Client: The target is a homing endonuclease from an unclassified Caudoviricetes virus, with this sequence: MEIWKDIKGYENKYQVSNKGNIRNIKTGKQLKIQFYKSGYCYIDLYCDGINKHYLIHRLVAQAFIPNPNNFPCINHKDGKRSNNNVDNLEWCTQQYNVNYGNCRELQARKTRKQVYGISIQTGDKTRIFNSLKDAAEWCKTRGYPKASQGGITYALYSKNHTIYGYYWYFV

The starting nanobody, numbered sequentially along its chain, is: QVQLVESGGGLVQAGGSLRLSCAASGFTFIIPYMAWYRQAPGKEREWVAAIHVRPGATKYADSVKGRFTISRDNAKNTVYLQMNSLKPEDTAVYYCYVISRDEYWGQGTQVTVSA

Predicted complex (target, then binder):
């Protein structure tokens, strides 16, 4: 159920929802939210012809989540900065927020680098390769002396997932 | 390791000027969003001014527009807040704020404006 609260300083003009949406009270129209490459969402709100910049995660947390310990940062529990549902947000210390992001990034990088192949001919699964370079070097020993990690990368992101006699997948 | 170091705060008489600096280190790419917030005793932290990486993309709170100027030096990874025509109500701890992969706050620098 979407719940709306007035944005401080914009009473009777703009509201923020527990789902991270912004609306104009008078028209009922939701405003278009923009984001940075990292996923952090922002919006510009007009007041008396002056444009002010707001970060959505902060607007949501300030409206819906008590902060009795006066924590300065807001963590996105799923690691996706564009998911500003109140259930995904928590007030935290800066150190906690940075460590949380570091742990998730290290796990994503480790998983993203590990790959395996399934033989097109036999259906047999290879071992888990710890890097694209490792997989490419192994392919060279399997009759593909010009195999490269660029080739494995191409297959991993292609529709067919195939190169050097195998289907390739991230673990 | 990411660090934000503010400087330039102090005591000034009403009508005076101060220039705040925030040196950002530990970033390997252009910071898309840099801002100043402030917090007076007993009040919530409030946004003051922001500057985007795009040229000419500065924004100000109503209470400081025309008196404060935010700028950045990308070579030094530093954001500045030039504060002119200071008023007692500008008294607060001023915080540097940066958005990149994560959000980051500086330690804050005290600005006190006497009547």
């Amino acid at each position: 159920m979407e719940i709306w609260k007035d944005i401080k300083g914009y009473e009777n003009k703009y509201q923020v929802s527990n789902k991270g949406n912004i609306r104009n009270i008078k028209t009922g129209k939701q405003l278009k939210i923009q984001f940075y490459k990292s996923g952090y969402c922002y919006i510009d709100l007009y007041c008396d012809g002056i444009n002010k910049h707001y970060l959505i995660h902060r607007l949501v947390a300030q409206a819906f989540i008590p902060n009795p310990n006066n924590f300065p940062c807001i963590n996105h529990k799923d690691g996706k900065r564009s998911n500003n549902n109140v259930d995904n947000l928590e007030w935290c210390t800066q150190q906690y927020n940075v460590n949380y992001g570091n742990c998730r990034e290290l796990q994503a990088r480790k998983t993203r680098k590990q790959v395996y192949g399934i033989s097109i001919q036999t259906g047999d699964k290879t071992r888990i390769f710890n890097s694209l370079k490792d997989a490419a070097e192994w392919c060279k020993t399997r009759g593909y002396p010009k195999a490269s990690q660029g080739g494995i990368t191409y297959a991993l992101y292609s529709k067919n997932h195939t190169i050097y006699g195998y289907y390739w997948y991230f673990v | 390791q990411v660090q934000l170091v503010e400087s330039g705060g102090g005591l000034v008489q009403a009508g005076g000027s101060l220039r705040l600096s925030c040196a950002a280190s530990g970033f390997t790419f252009i910071i898309p969003y840099m801002a100043w917030y402030r917090q007076a005793p007993g009040k919530e932290r409030e946004w003051v001014a922001a500057i985007h990486v795009r040229p000419g993309a500065t924004k100000y709170a109503d209470s400081v527009k025309g008196r404060f100027t935010i700028s950045r030096d990308n070579a030094k990874n530093t954001v500045y807040l030039q504060m002119n025509s200071l008023k007692p109500e500008d008294t607060a701890v001023y915080y540097c704020y940066v958005i990149s992969r994560d959000e980051y706050w500086g330690q804050g620098t005290q600005v006190t404006v006497s009547a």

Consultant: Every structure and change in binding here is a computer prediction, with nothing measured in the lab.

Client: I only have budget for replacements that improve binding. Does R101->N, in the nanobody's CDR3, qualify?

Consultant: It doesn't; predicted binding falls sharply. R101 lies against the target's G101 and N102, hydrogen bonds to N102, and uses its backbone to bond with the target's R81, despite their like charges. With asparagine there is no reliable pose, perhaps because the shorter side chain cannot cover that surface. The starting design remains our template, the best so far.

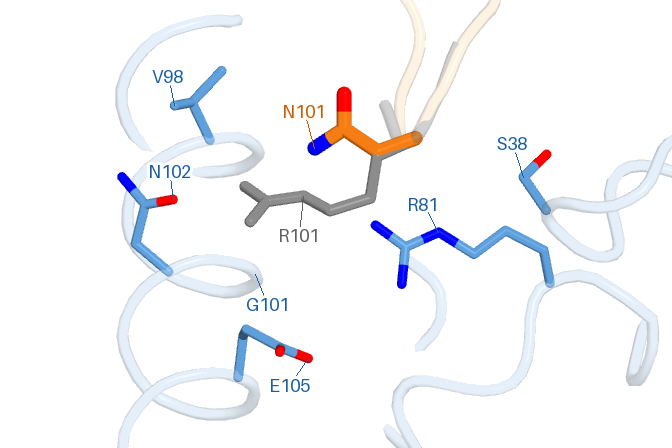
R101->N is overlaid on the template's pose near target R81, G101 and N102, with the old side chain gray, the new one orange and target residues blue. Only one of the repeated predictions is pictured each time, with dashes for its possible hydrogen bonds; the text follows the consensus of the predictions, so the two can differ.

Client: Does the R101->P variant retain less affinity than the template?

Consultant: Yes, it is predicted to retain far less, and its placement is uncertain. Proline lacks arginine's reach too, and it restricts the backbone at a position that bonds to the target's R81. Removing the like charge has helped in neither round.

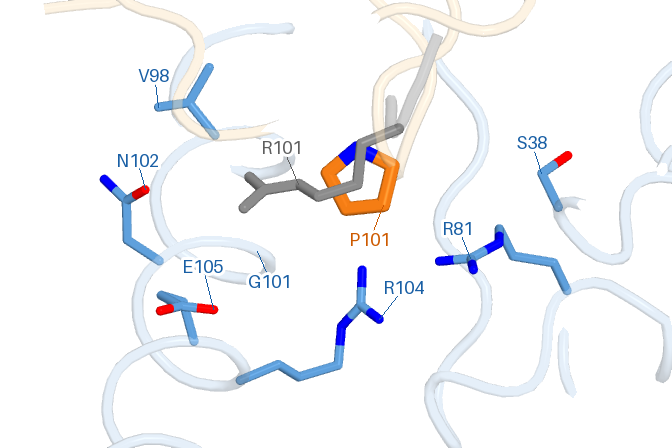
R101->P is shown with target R81, G101 and N102.

Client: How would you characterise the impact of S100->L on the bound state?

Consultant: The modelled bound state is essentially unaltered. S100 in CDR3 bonds to the target's S38 through its backbone, whereas leucine only grazes the target's S38 and Y40. The extra hydrophobic bulk seems to find little to rest on, so the template keeps serine.

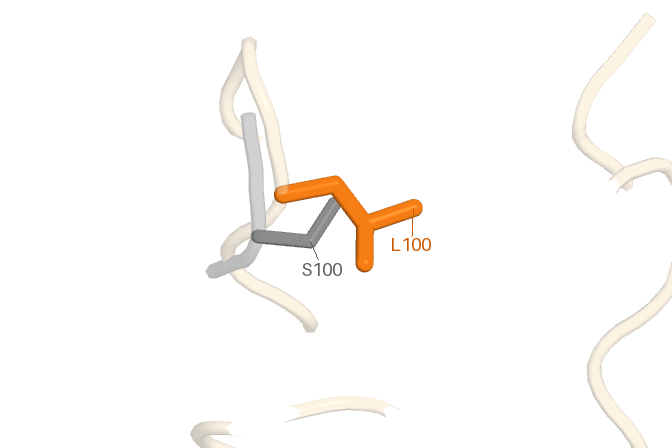
S100->L is shown with no target residue close enough to draw.

Client: Does the I99->F variant bind more tightly than the template?

Consultant: No, much less tightly, by the prediction. I99 in CDR3 nestles against the target's Y40 and L55, while the phenylalanine variant has no dependable binding position. A rigid ring may be too large for that space.

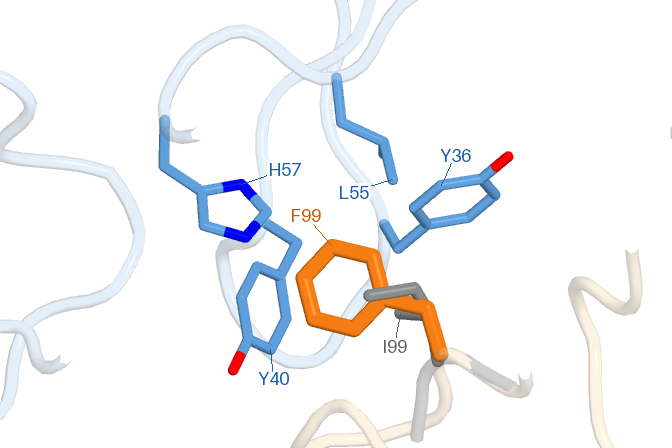
I99->F is overlaid on the template's pose beside target Y36, Y40 and L55.

Client: What's I99->L likely to do to binding?

Consultant: Likely next to nothing. Leucine meets the same target residues, Y40 and L55. Nearby, the nanobody's R101 gains a backbone hydrogen bond to target Y40, and its E103 stops pressing against target H57. The site appears to accept an aliphatic side chain of this size, but without a gain we keep isoleucine.

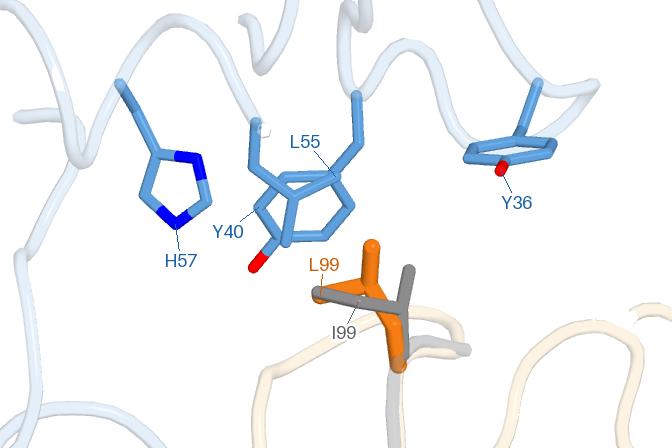
I99->L is shown with target Y36, Y40 and L55.

Client: Would D102->G earn a place in my budget?

Consultant: It wouldn't; computed binding drops steeply. D102 in CDR3 forms a salt bridge with the target's R81, and the glycine variant cannot be placed with confidence. Glycine offers no side chain in exchange for that contact and may also loosen the loop.

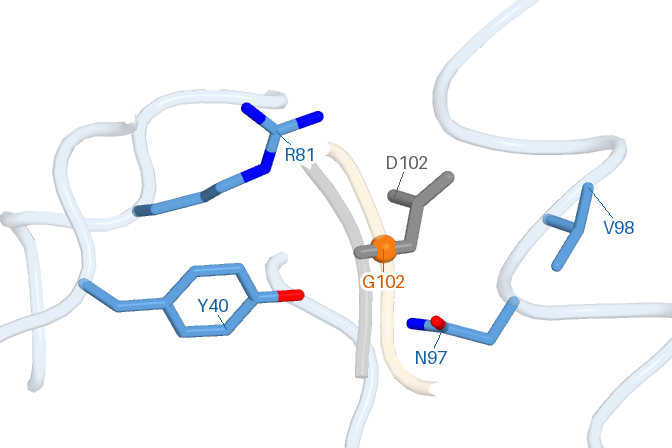
D102->G is shown with target R81, N97 and V98.

Client: Does D102->E leave us with less affinity than the template has?

Consultant: Yes, predicted affinity is lower, though the loss is smaller than with glycine. Glutamate keeps the salt bridge to target R81, but the nanobody's neighbouring R101 loses its hydrogen bond to target N102. I infer that charge alone is insufficient, and that the side chain's fit matters too.

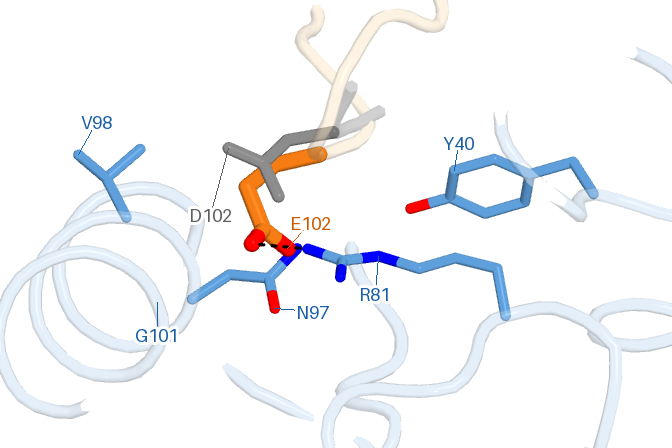
D102->E is shown with target R81, V98 and G101.

Client: How does Y104->D affect the bound state?

Consultant: It is strongly destabilised in the prediction. Y104 in CDR3 rests against Q94 and V98 on a target helix, and with aspartate no convincing pose emerges. A small charged group is probably a poor substitute for that ring beside a hydrophobic valine.

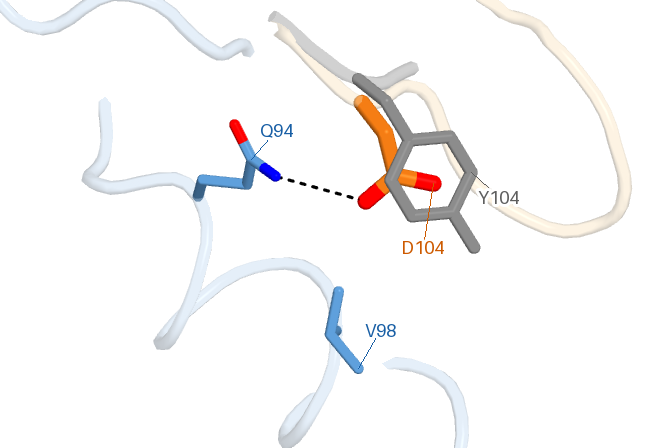
Y104->D is shown with target Q94 and V98.

Client: Is binding tighter with E103->V than with the template?

Consultant: No, it is expected to be far weaker. E103 in CDR3 makes a salt bridge with the target's R58, hydrogen bonds to H57 and the backbone of I74, and lies against H57 and C73. Its own backbone bonds to target Y40. Valine's side chain can supply none of those polar interactions, which plausibly explains why the variant has no trustworthy pose.

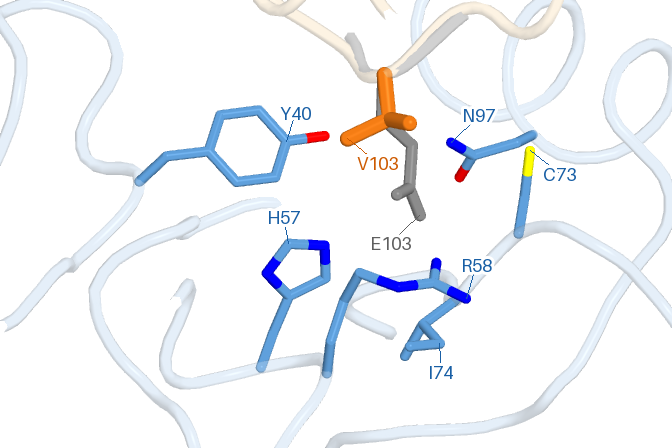
E103->V is overlaid on the template's pose among target H57, R58, C73 and I74.

Client: What should I expect from Y97->S?

Consultant: It is likely to diminish binding greatly. Y97, at the start of CDR3, leans on the target's L55, and with serine the arrangement of the complex is unresolved. Serine keeps a hydroxyl but presumably cannot cover the leucine as tyrosine's ring does.

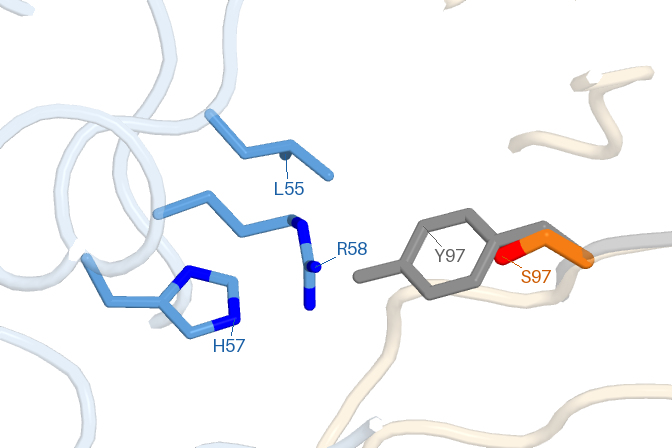
Y97->S is overlaid on the template's pose near target L55, H57 and R58.

Client: On the same budget rule, does H52->Q qualify?

Consultant: It qualifies; predicted binding goes up. H52 in CDR2 simply rests against the target's Y36, whereas glutamine hydrogen bonds to Y36 and also contacts the target's H53. Its flexible amide may be better able to meet a polar partner among these rings. The variant with Q52 becomes the template.

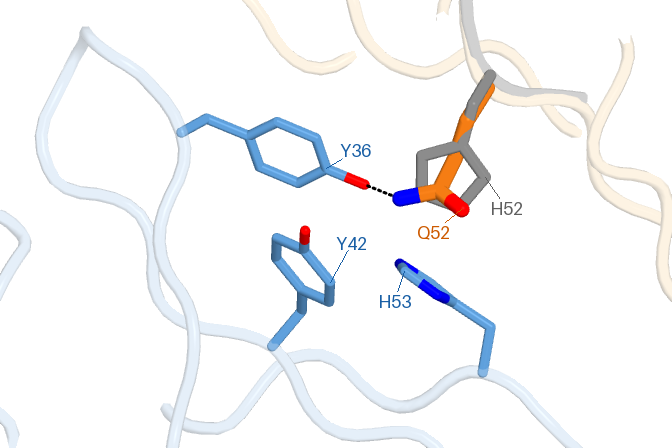
H52->Q is shown with target Y36, Y42 and H53.

Client: Does Y104->W retain less affinity than this new template?

Consultant: Yes, much less in the prediction, although tryptophan still contacts target Q94 and V98. Other contacts shift. The nanobody's P32, Y33 and W47 lose packing against target Y36, H53 and K52, respectively. Meanwhile its W47 picks up H53, Q52 settles against Y36, and D62 bonds to the backbone of target N51. The larger ring may nudge the whole nanobody, though the local contacts don't explain the loss.

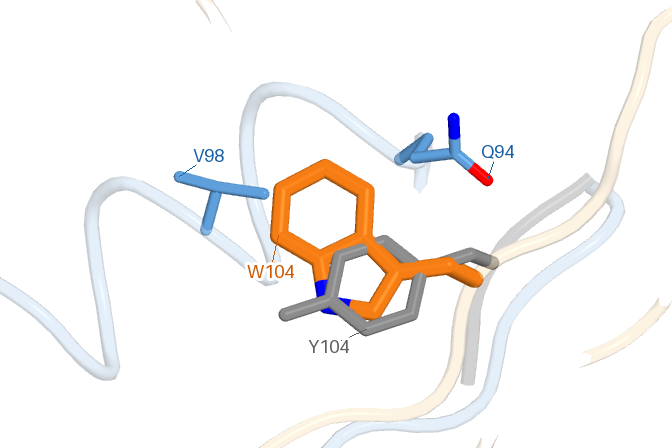
Y104->W is shown with target Q94 and V98.

Client: How would you describe the bound state after D102->Y?

Consultant: It is predicted to be stabilised. The salt bridge to target R81 goes, but tyrosine lies along the target's V98, G101 and N102. It hydrogen bonds to the backbone of G101 and N102, and to N102's side chain. A glycine leaves a helix surface open, which probably suits a flat ring with a polar tip. Those contacts seem to outweigh the lost charge, and Y102 joins Q52 in the template.

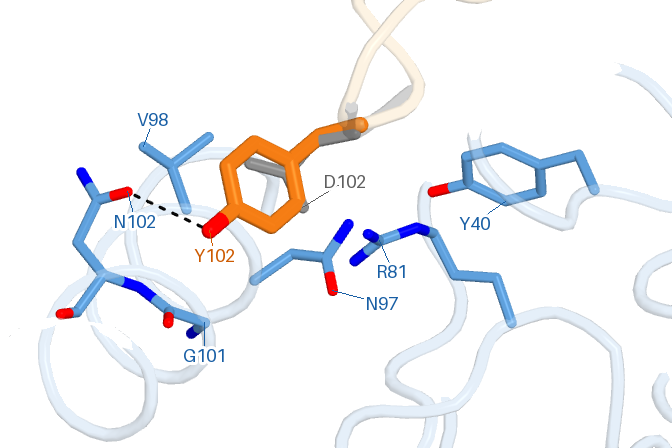
D102->Y is shown with target R81, V98, G101 and N102.

Client: Does the Y97->H variant hold the target more tightly than the template?

Consultant: No, modelled binding is far looser. Histidine hardly reaches the target's L55. The nanobody's P32 and Q52 lose their packing and hydrogen bond, respectively, with target Y36, and its Y33 leaves target H53. New contacts from its E44, W47 and E103 to target Q62, H53 and Y40 apparently don't compensate. Together with serine, this suggests that L55 needs a larger, more hydrophobic partner.

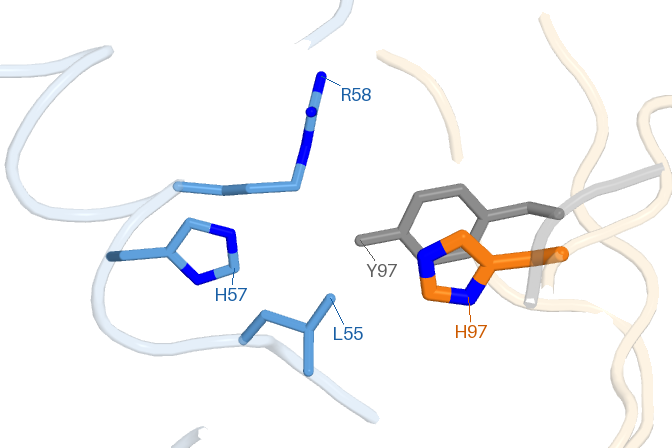
Y97->H is shown with target L55, H57 and R58.

Client: What's the likely effect of P32->F?

Consultant: It is likely to enhance binding. P32 in CDR1 contacts the target's Y36. Phenylalanine keeps that contact and extends over K37 and S38 in the adjoining target loop, while the nanobody's F29 also comes to rest on S38. Broader coverage of the loop is a plausible reason, and F32 enters the template.

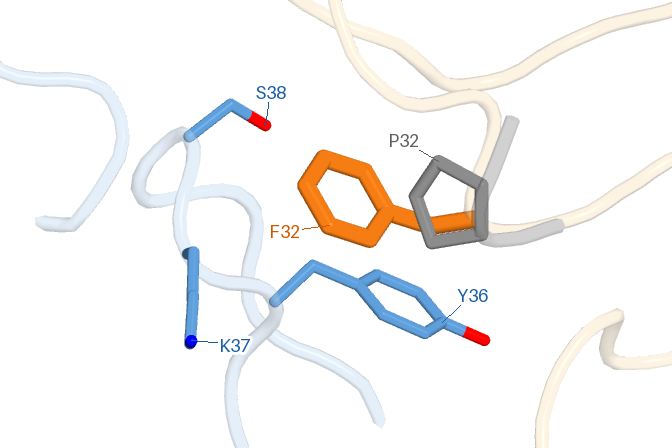
P32->F is shown with target Y36, K37 and S38.

Client: Is E103->R worth spending on?

Consultant: It isn't; predicted binding goes down heavily, and no credible pose remains. Where glutamate pairs with the target's R58, arginine would bring a like charge and more bulk. It is also ill suited to accepting hydrogen bonds, so it probably cannot reproduce glutamate's links to target H57 and I74.

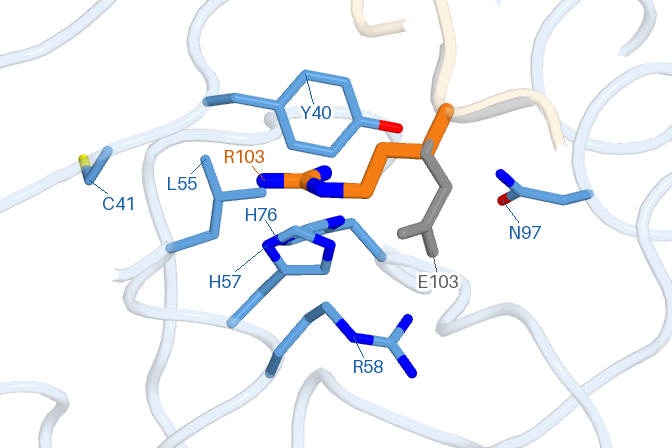
E103->R is overlaid on the template's pose near target Y40, H57 and R58.

Client: Does E103->D retain less affinity than the template?

Consultant: Yes, computed affinity is much lower. Aspartate keeps the backbone bond to target Y40, rests against that residue, and hydrogen bonds to Y40, H57 and N97. However, the salt bridge to R58, the bond to I74 and the packing on H57 and C73 disappear. The nanobody's K59 also loses its packing along target N51, K52 and H53. The position seems to need glutamate's length as well as its charge.

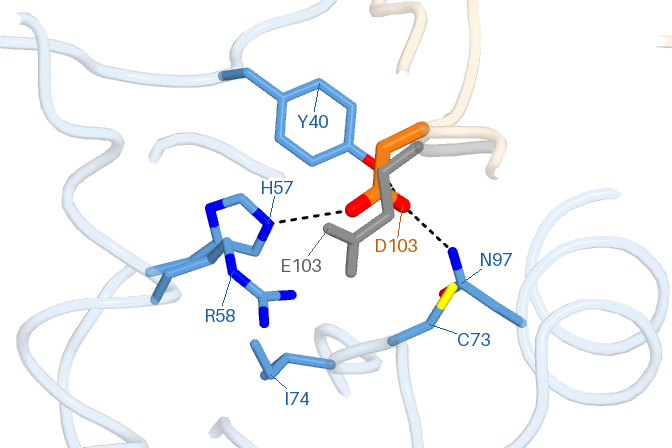
E103->D is shown with target Y40, H57, R58 and N97.

Client: Which design comes out best overall?

Consultant: The template carrying H52->Q, D102->Y and P32->F has a confidently modelled interface and is predicted to bind far better than the starting nanobody. Its sequence is: QVQLVESGGGLVQAGGSLRLSCAASGFTFIIFYMAWYRQAPGKEREWVAAIQVRPGATKYADSVKGRFTISRDNAKNTVYLQMNSLKPEDTAVYYCYVISRYEYWGQGTQVTVSA

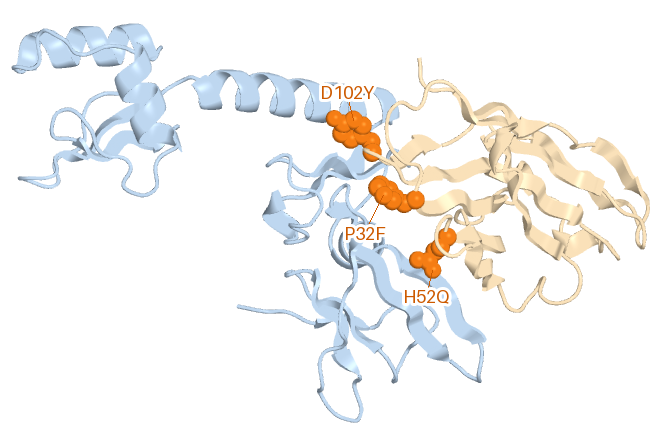
The whole final complex shows the target in pale blue and the nanobody in pale orange, with side chains that differ from the start as orange spheres.

Client: What does this target want from a binder?

Consultant: The predictions favor a closely fitted CDR3, with glutamate at 103 reaching the target's H57, R58 and I74. They favor tyrosine at 97 and isoleucine or leucine at 99 against target L55 and Y40. Along the target's helical surface from Q94 to N102, they favor tyrosines at 102 and 104. Arginine at 101 fares best of the residues tried, despite nearby positive charges, while 100 tolerates serine or leucine.

Around target Y36, they favor a hydrogen-bonding glutamine at 52 and an aromatic ring at 32. The nanobody's Y33, W47 and W105 add packing, and its E44 and K59 form salt bridges with target K8 and D44, though these positions are untested.

They disfavor larger rings at 99 and 104, small polar side chains at 97, 101 and 104, proline at 101, glycine or glutamate at 102, and shortening, neutralising or reversing the charged side chain at 103. Even chemically similar replacements can fare badly, so the predictions favor matching reach and shape as closely as charge.